Mutating a minibinder against flavodoxin

A tryptophan, flanked in sequence by a threonine and a pair of aspartates, marks this site on flavodoxin from a Paceibacterota bacterium. The binder has 84 residues and four helices.

Target: MKNLLIYGTLTGNTENVAQQIKTLVEESAKELEIKNINQTSIADISAVENLLIVASSTWDDGLPCSDMADFLEESAQDLPDLAGKKLAFFGCGDSNYVQFCKAVDILEETFTKKGGEKICNSLKIDGYVEDEGNQEKIKNFAKEITQSL

Starting binder: SRSRKQQELLRSLPDEDADEALRIVRAARARIRAVEEAGGDDAEARIDAIRAEALDRVRVVLADVDLTDGELVAFFEFLMRSSH

Every structure and outcome here is a prediction, unsupported by affinity measurements. Each design mutates the working design, the best so far, and is compared with it. Mutations always belong to the binder.

1. Q: In helix 1, Q7 touches target L10 and hydrogen-bonds to target D60 and S66; in helix 2, R26 rests against target G127 and Y128. What do Q7T and R26Q do? A: The design ranks far worse, with no reliable placement on the target. Both shorter side chains may fall short of their partners.

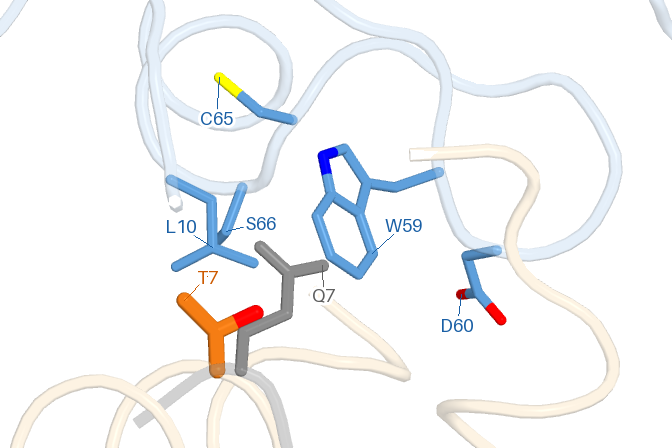
Q7T near target L10, D60 and S66, with the old side chain gray, the new orange and target residues blue. In every panel, a dashed line is a polar contact in that particular model; a bond that most other predictions lack is treated as absent in the text.

2. Q: R4, in helix 1, forms a salt bridge with target D70, while S83, in the tail loop, pairs backbones with target T58 beside G93 and D94. How do R4L and S83Y fare? A: The predicted effect is strongly negative, and the pose is uncertain. Leucine cannot make the salt bridge, and tyrosine may crowd the tail.

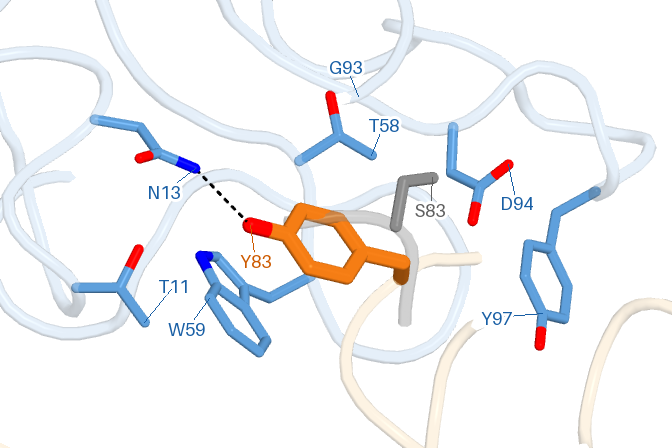
S83Y near target T58, G93 and D94.

3. Q: In helix 2, R23 grazes target Y128 and R29 pairs with target D94. What follows from R23M and R29H? A: This design ranks worse and lacks a dependable pose. Losing positive charge beside an acidic surface may contribute.

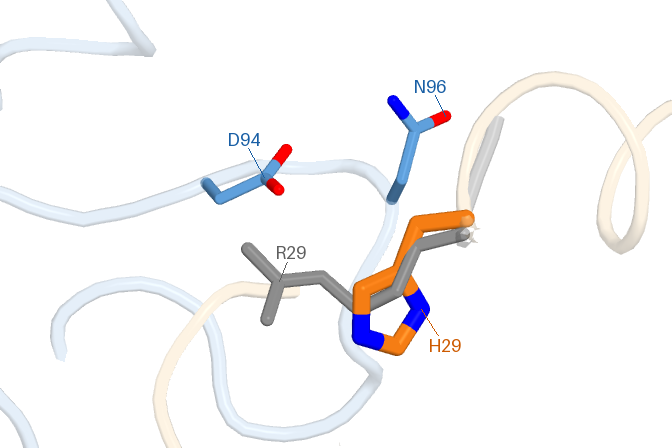
R29H, overlaid on the earlier pose, near target D94 and N96.

4. Q: R4 pairs with target D70; S82, in the tail, touches target W59 and hydrogen-bonds to the backbone of D60. What about R4Y with S82F? A: The pair ranks far lower, with no trustworthy pose. Both polar interactions are probably lost, and phenylalanine may not fit serine's space.

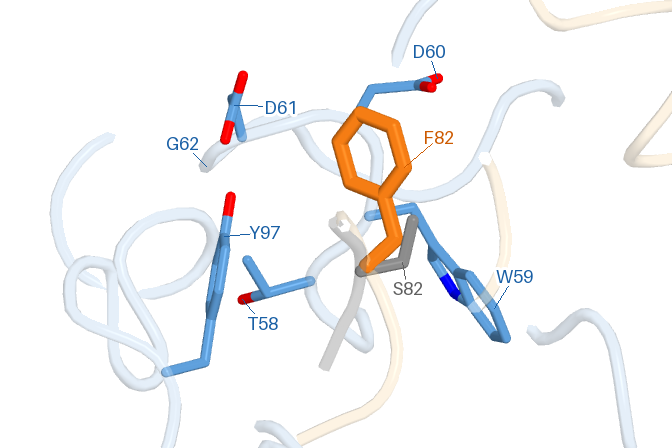
S82F, overlaid on the earlier pose, near target W59 and D60.

5. Q: Q7 contacts target L10, D60 and S66, and R33, in helix 2, brushes target N96. What changes with Q7E and R33K? A: The ranking hardly moves, so the starting binder stays. E7 keeps its contact with target L10 and a hydrogen bond to S66, but sits near the like-charged D60. K33 touches target N96 and bonds to the backbone of S95, perhaps offsetting that repulsion.

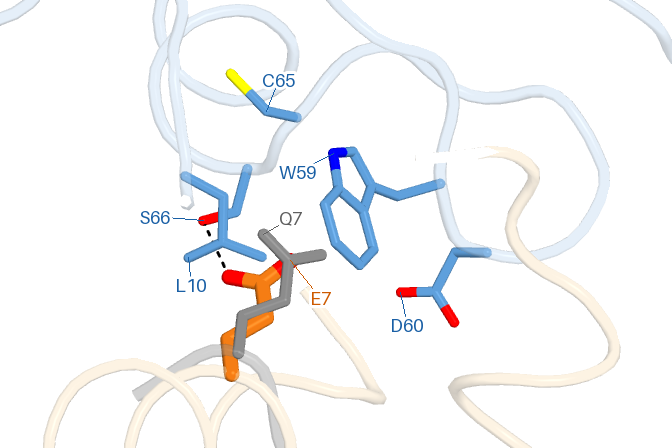
Q7E near target L10, D60 and S66.

6. Q: R29 pairs with target D94, and S82 meets target W59 and D60. What comes of R29N and S82M? A: The design ranks far worse and cannot be placed with confidence. Asparagine lacks the charge and methionine the hydroxyl, so either could be responsible.

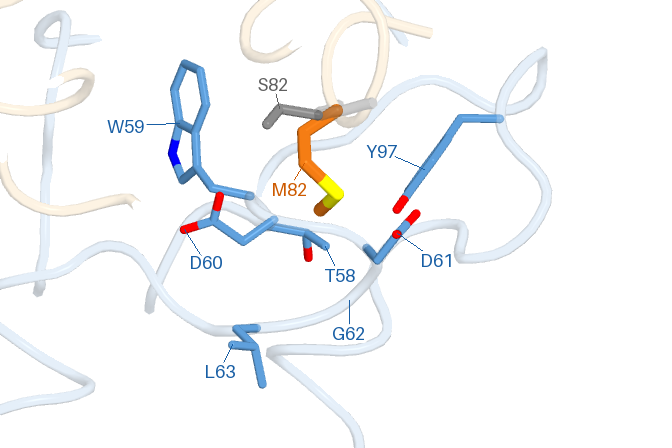
S82M, overlaid on the earlier pose, near target W59 and D60.

7. Q: S83 and H84 both pair backbones with target T58, and H84 leans on target W59. How does the tail respond to S83F and H84W? A: The predicted effect is negative, leaving the pose in doubt. Adjacent large rings may be too much for this space.

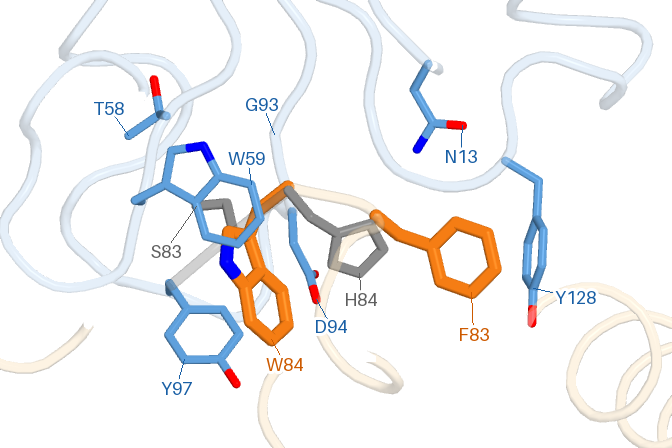
S83F and H84W near target T58, W59 and G93.

8. Q: R2, in helix 1, only skims target D60, as R33 does target N96. What happens with R2L and R33Y? A: The design ranks far lower, without a credible pose. Such light contacts do not explain this, though reduced attraction to the acidic site might.

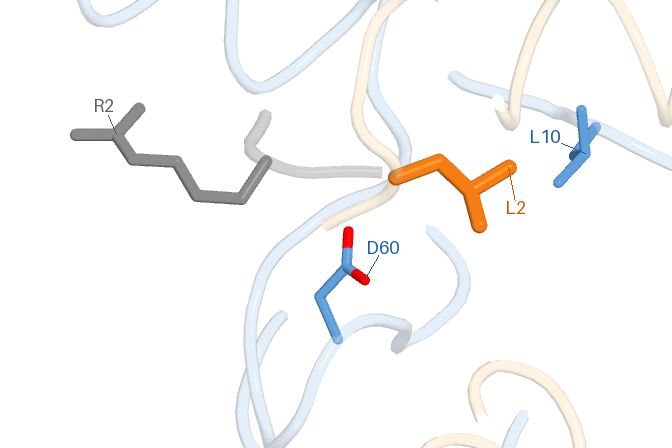
R2L, overlaid on the earlier pose, near target L10 and D60.

9. Q: L22, in helix 2, grazes target T11, and S83 lies against target G93 and D94. Where do L22H and S83V rank? A: Far lower, with no settled pose. Valine may suit the polar backbone around position 83 poorly, or histidine may disturb the binder's own packing.

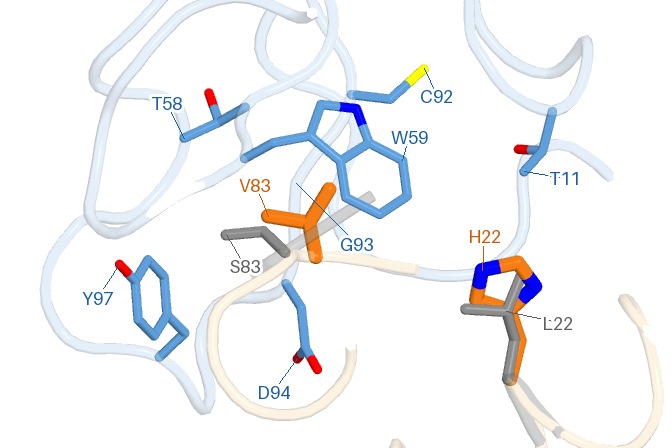
S83V and L22H, overlaid on the earlier pose, near target T11, T58 and G93.

10. Q: Q7 bonds to target D60 and S66, while binder L10, also in helix 1, nestles against target L10, T11 and W59. What do Q7R and L10F bring? A: A strongly negative predicted effect and an unreliable pose. The larger side chains may push the helix away.

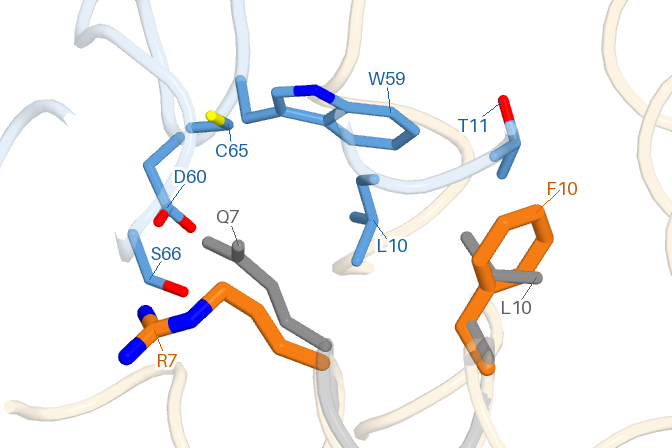
Q7R and L10F, overlaid on the earlier pose, near target L10, W59 and S66.

11. Q: S83 and H84 run along target T58, touching G93, D94 and W59 between them. How do S83Q and H84F fare? A: The design ranks far better and becomes the working design. Both residues keep their backbone pairing with target T58. Q83 now reaches target Y97 and F100 and hydrogen-bonds to the backbones of D94, Q99 and C101. F84 lies against target W59, and its backbone bonds to N13. A polar tip satisfying the loop's backbone is a plausible cause, but the ring may help too.

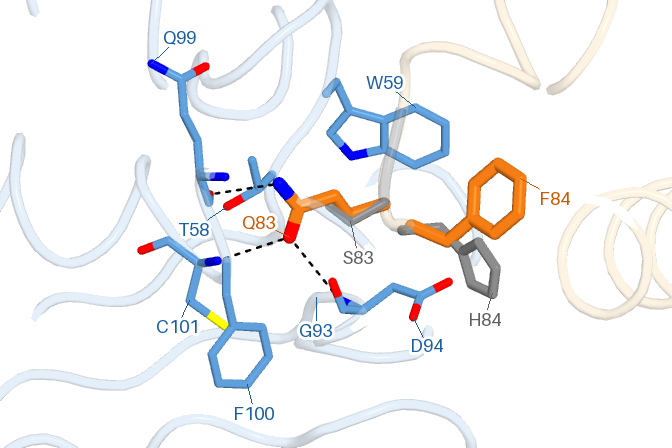
S83Q and H84F near target W59, D94, Q99 and C101.

12. Q: R11, in helix 1, touches target L10 and pairs with D67; Q83 bonds into the target loop from D94 to C101. What follows from R11Y and Q83M? A: This ranks far worse, with no convincing pose. Methionine is similar to glutamine in size but cannot replace its hydrogen bonds, and tyrosine gives up the salt bridge.

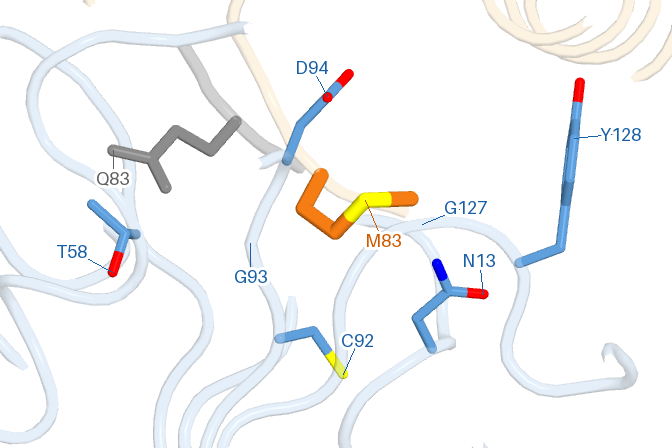
Q83M near target T58, G93 and D94.

13. Q: R11 meets target L10 and D67, and R29 now rests on target Y97. What about R11Y with R29H? A: The design ranks lower. Y11 still touches target L10 but loses D67, which binder R4 picks up. H29 keeps target Y97 and adds a bond to the backbone of N96. These contacts do not readily explain the drop; lost positive charge or tyrosine's bulk may matter.

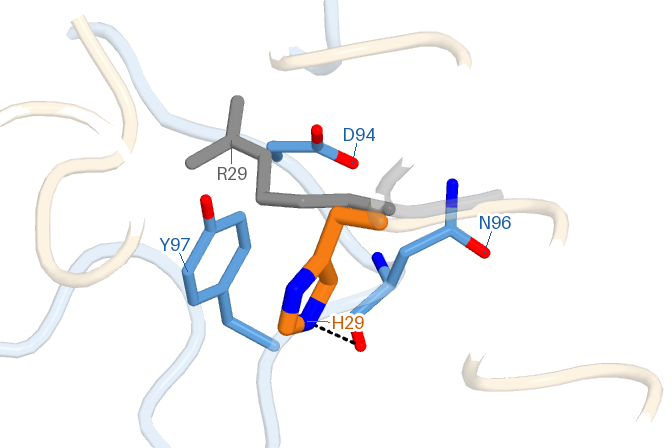
R29H near target D94, N96 and Y97.

14. Q: S3, in helix 1, hydrogen-bonds to target D60, and R26 lies across target G127 and Y128. What do S3P and R26I do? A: The predicted effect is strongly negative, and placement is doubtful. Proline removes the hydroxyl and may distort the helix; isoleucine, like glutamine earlier, lacks arginine's reach.

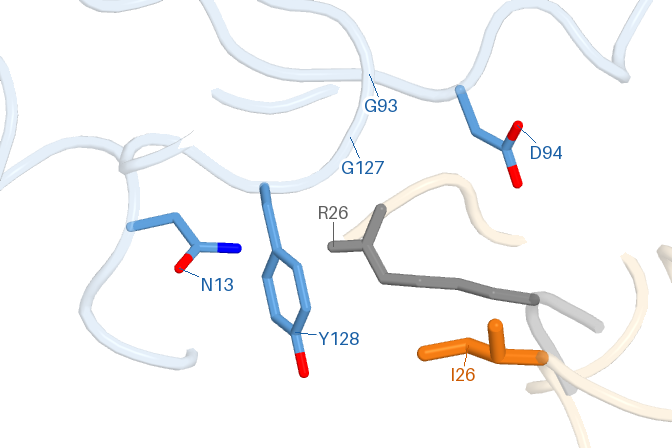
R26I near target G127 and Y128.

15. Q: Q7 contacts target L10, D60 and S66, while R11 contacts target L10 and D67. How do Q7D and R11L compare? A: They rank better and are carried forward. Both new residues touch target L10, and D7 bonds to S66 while letting go of D60. Binder R4 moves against target S66 and takes over the D67 salt bridge. Leucine may suit the hydrophobic contact, and aspartate may avoid the repulsion seen with glutamate, but neither is tested alone.

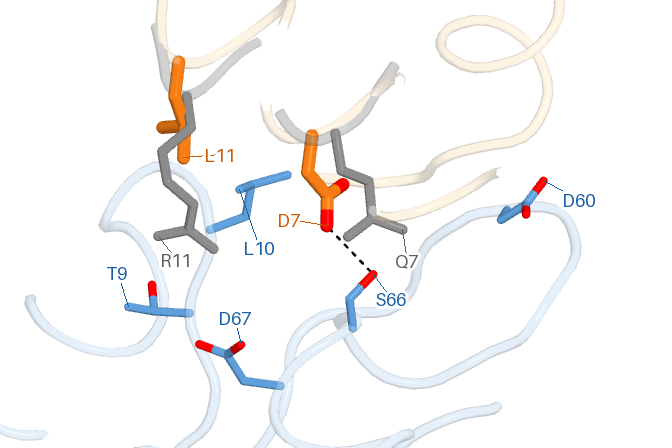
Q7D and R11L near target L10, S66 and D67.

16. Q: S3 now has no lasting target contact, and L11 sits against target L10. What comes of S3M and L11Y? A: The design ranks far lower. M3 gains contact with target D60 and S66, but binder R4 loses S66 and Y11 only grazes target L10. Methionine may displace R4, and tyrosine seems a poorer fit than leucine.

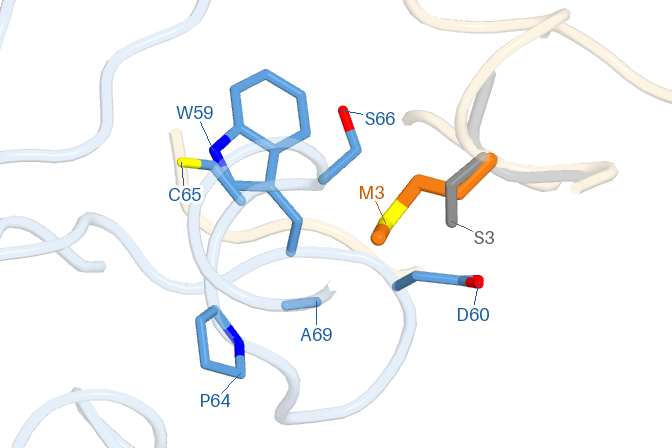
S3M near target D60 and S66.

17. Q: E44, in helix 3, makes no regular target contact, while Q83 bonds to the backbones of target D94, Q99 and C101. What changes with E44D and Q83D? A: The ranking is about level, so the working design stays. D44 remains off the interface. D83 keeps the bonds to target D94 and C101 but loses Q99, and binder R29 trades target N96 for a salt bridge with D94. A shorter polar side chain apparently serves too.

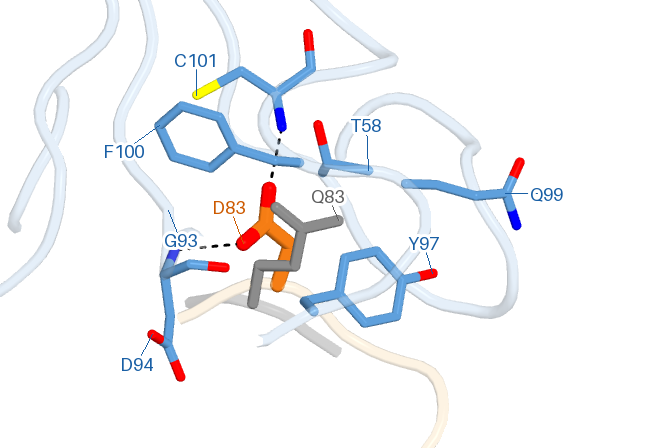
Q83D near target D94, Q99 and C101.

The best is design 15, carrying Q7D, R11L, S83Q and H84F. It ranks far better than the start, and its predicted interface is confident.

Final binder: SRSRKQDELLLSLPDEDADEALRIVRAARARIRAVEEAGGDDAEARIDAIRAEALDRVRVVLADVDLTDGELVAFFEFLMRSQF

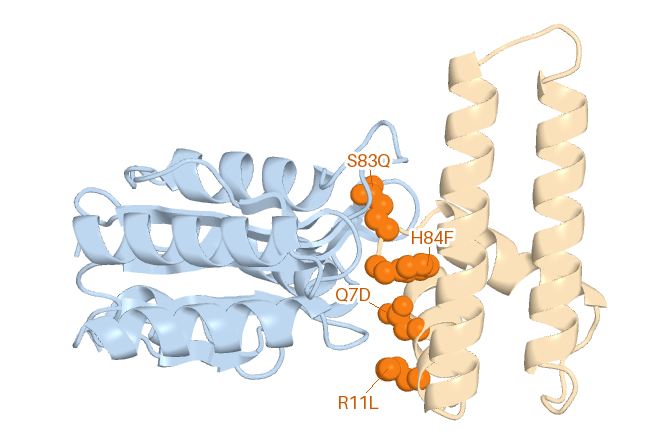
The final complex, target pale blue and binder pale orange, with mutated side chains as orange spheres.

The predictions favor a tail that pairs backbones with target T58, with glutamine or aspartate at binder position 83 bonding into the D94 to C101 loop. Around target W59, they favor binder L10, F78, a small S82 and F84. Target L10 is well served by leucine at position 11, beside an aspartate at 7 that bonds to target S66.

Arginines complete the modelled interface: binder R2 and R81 pair with target D60, R4 pairs with D67 and D70, R26 covers G127 and Y128, and R29 meets N96 and Y97.

The predictions disfavor hydrophobic or aromatic residues at 82 and 83, tyrosine at 11, and uncharged replacements for R2, R4, R26 or R29. Since every design changes two positions, each single-position preference remains an inference.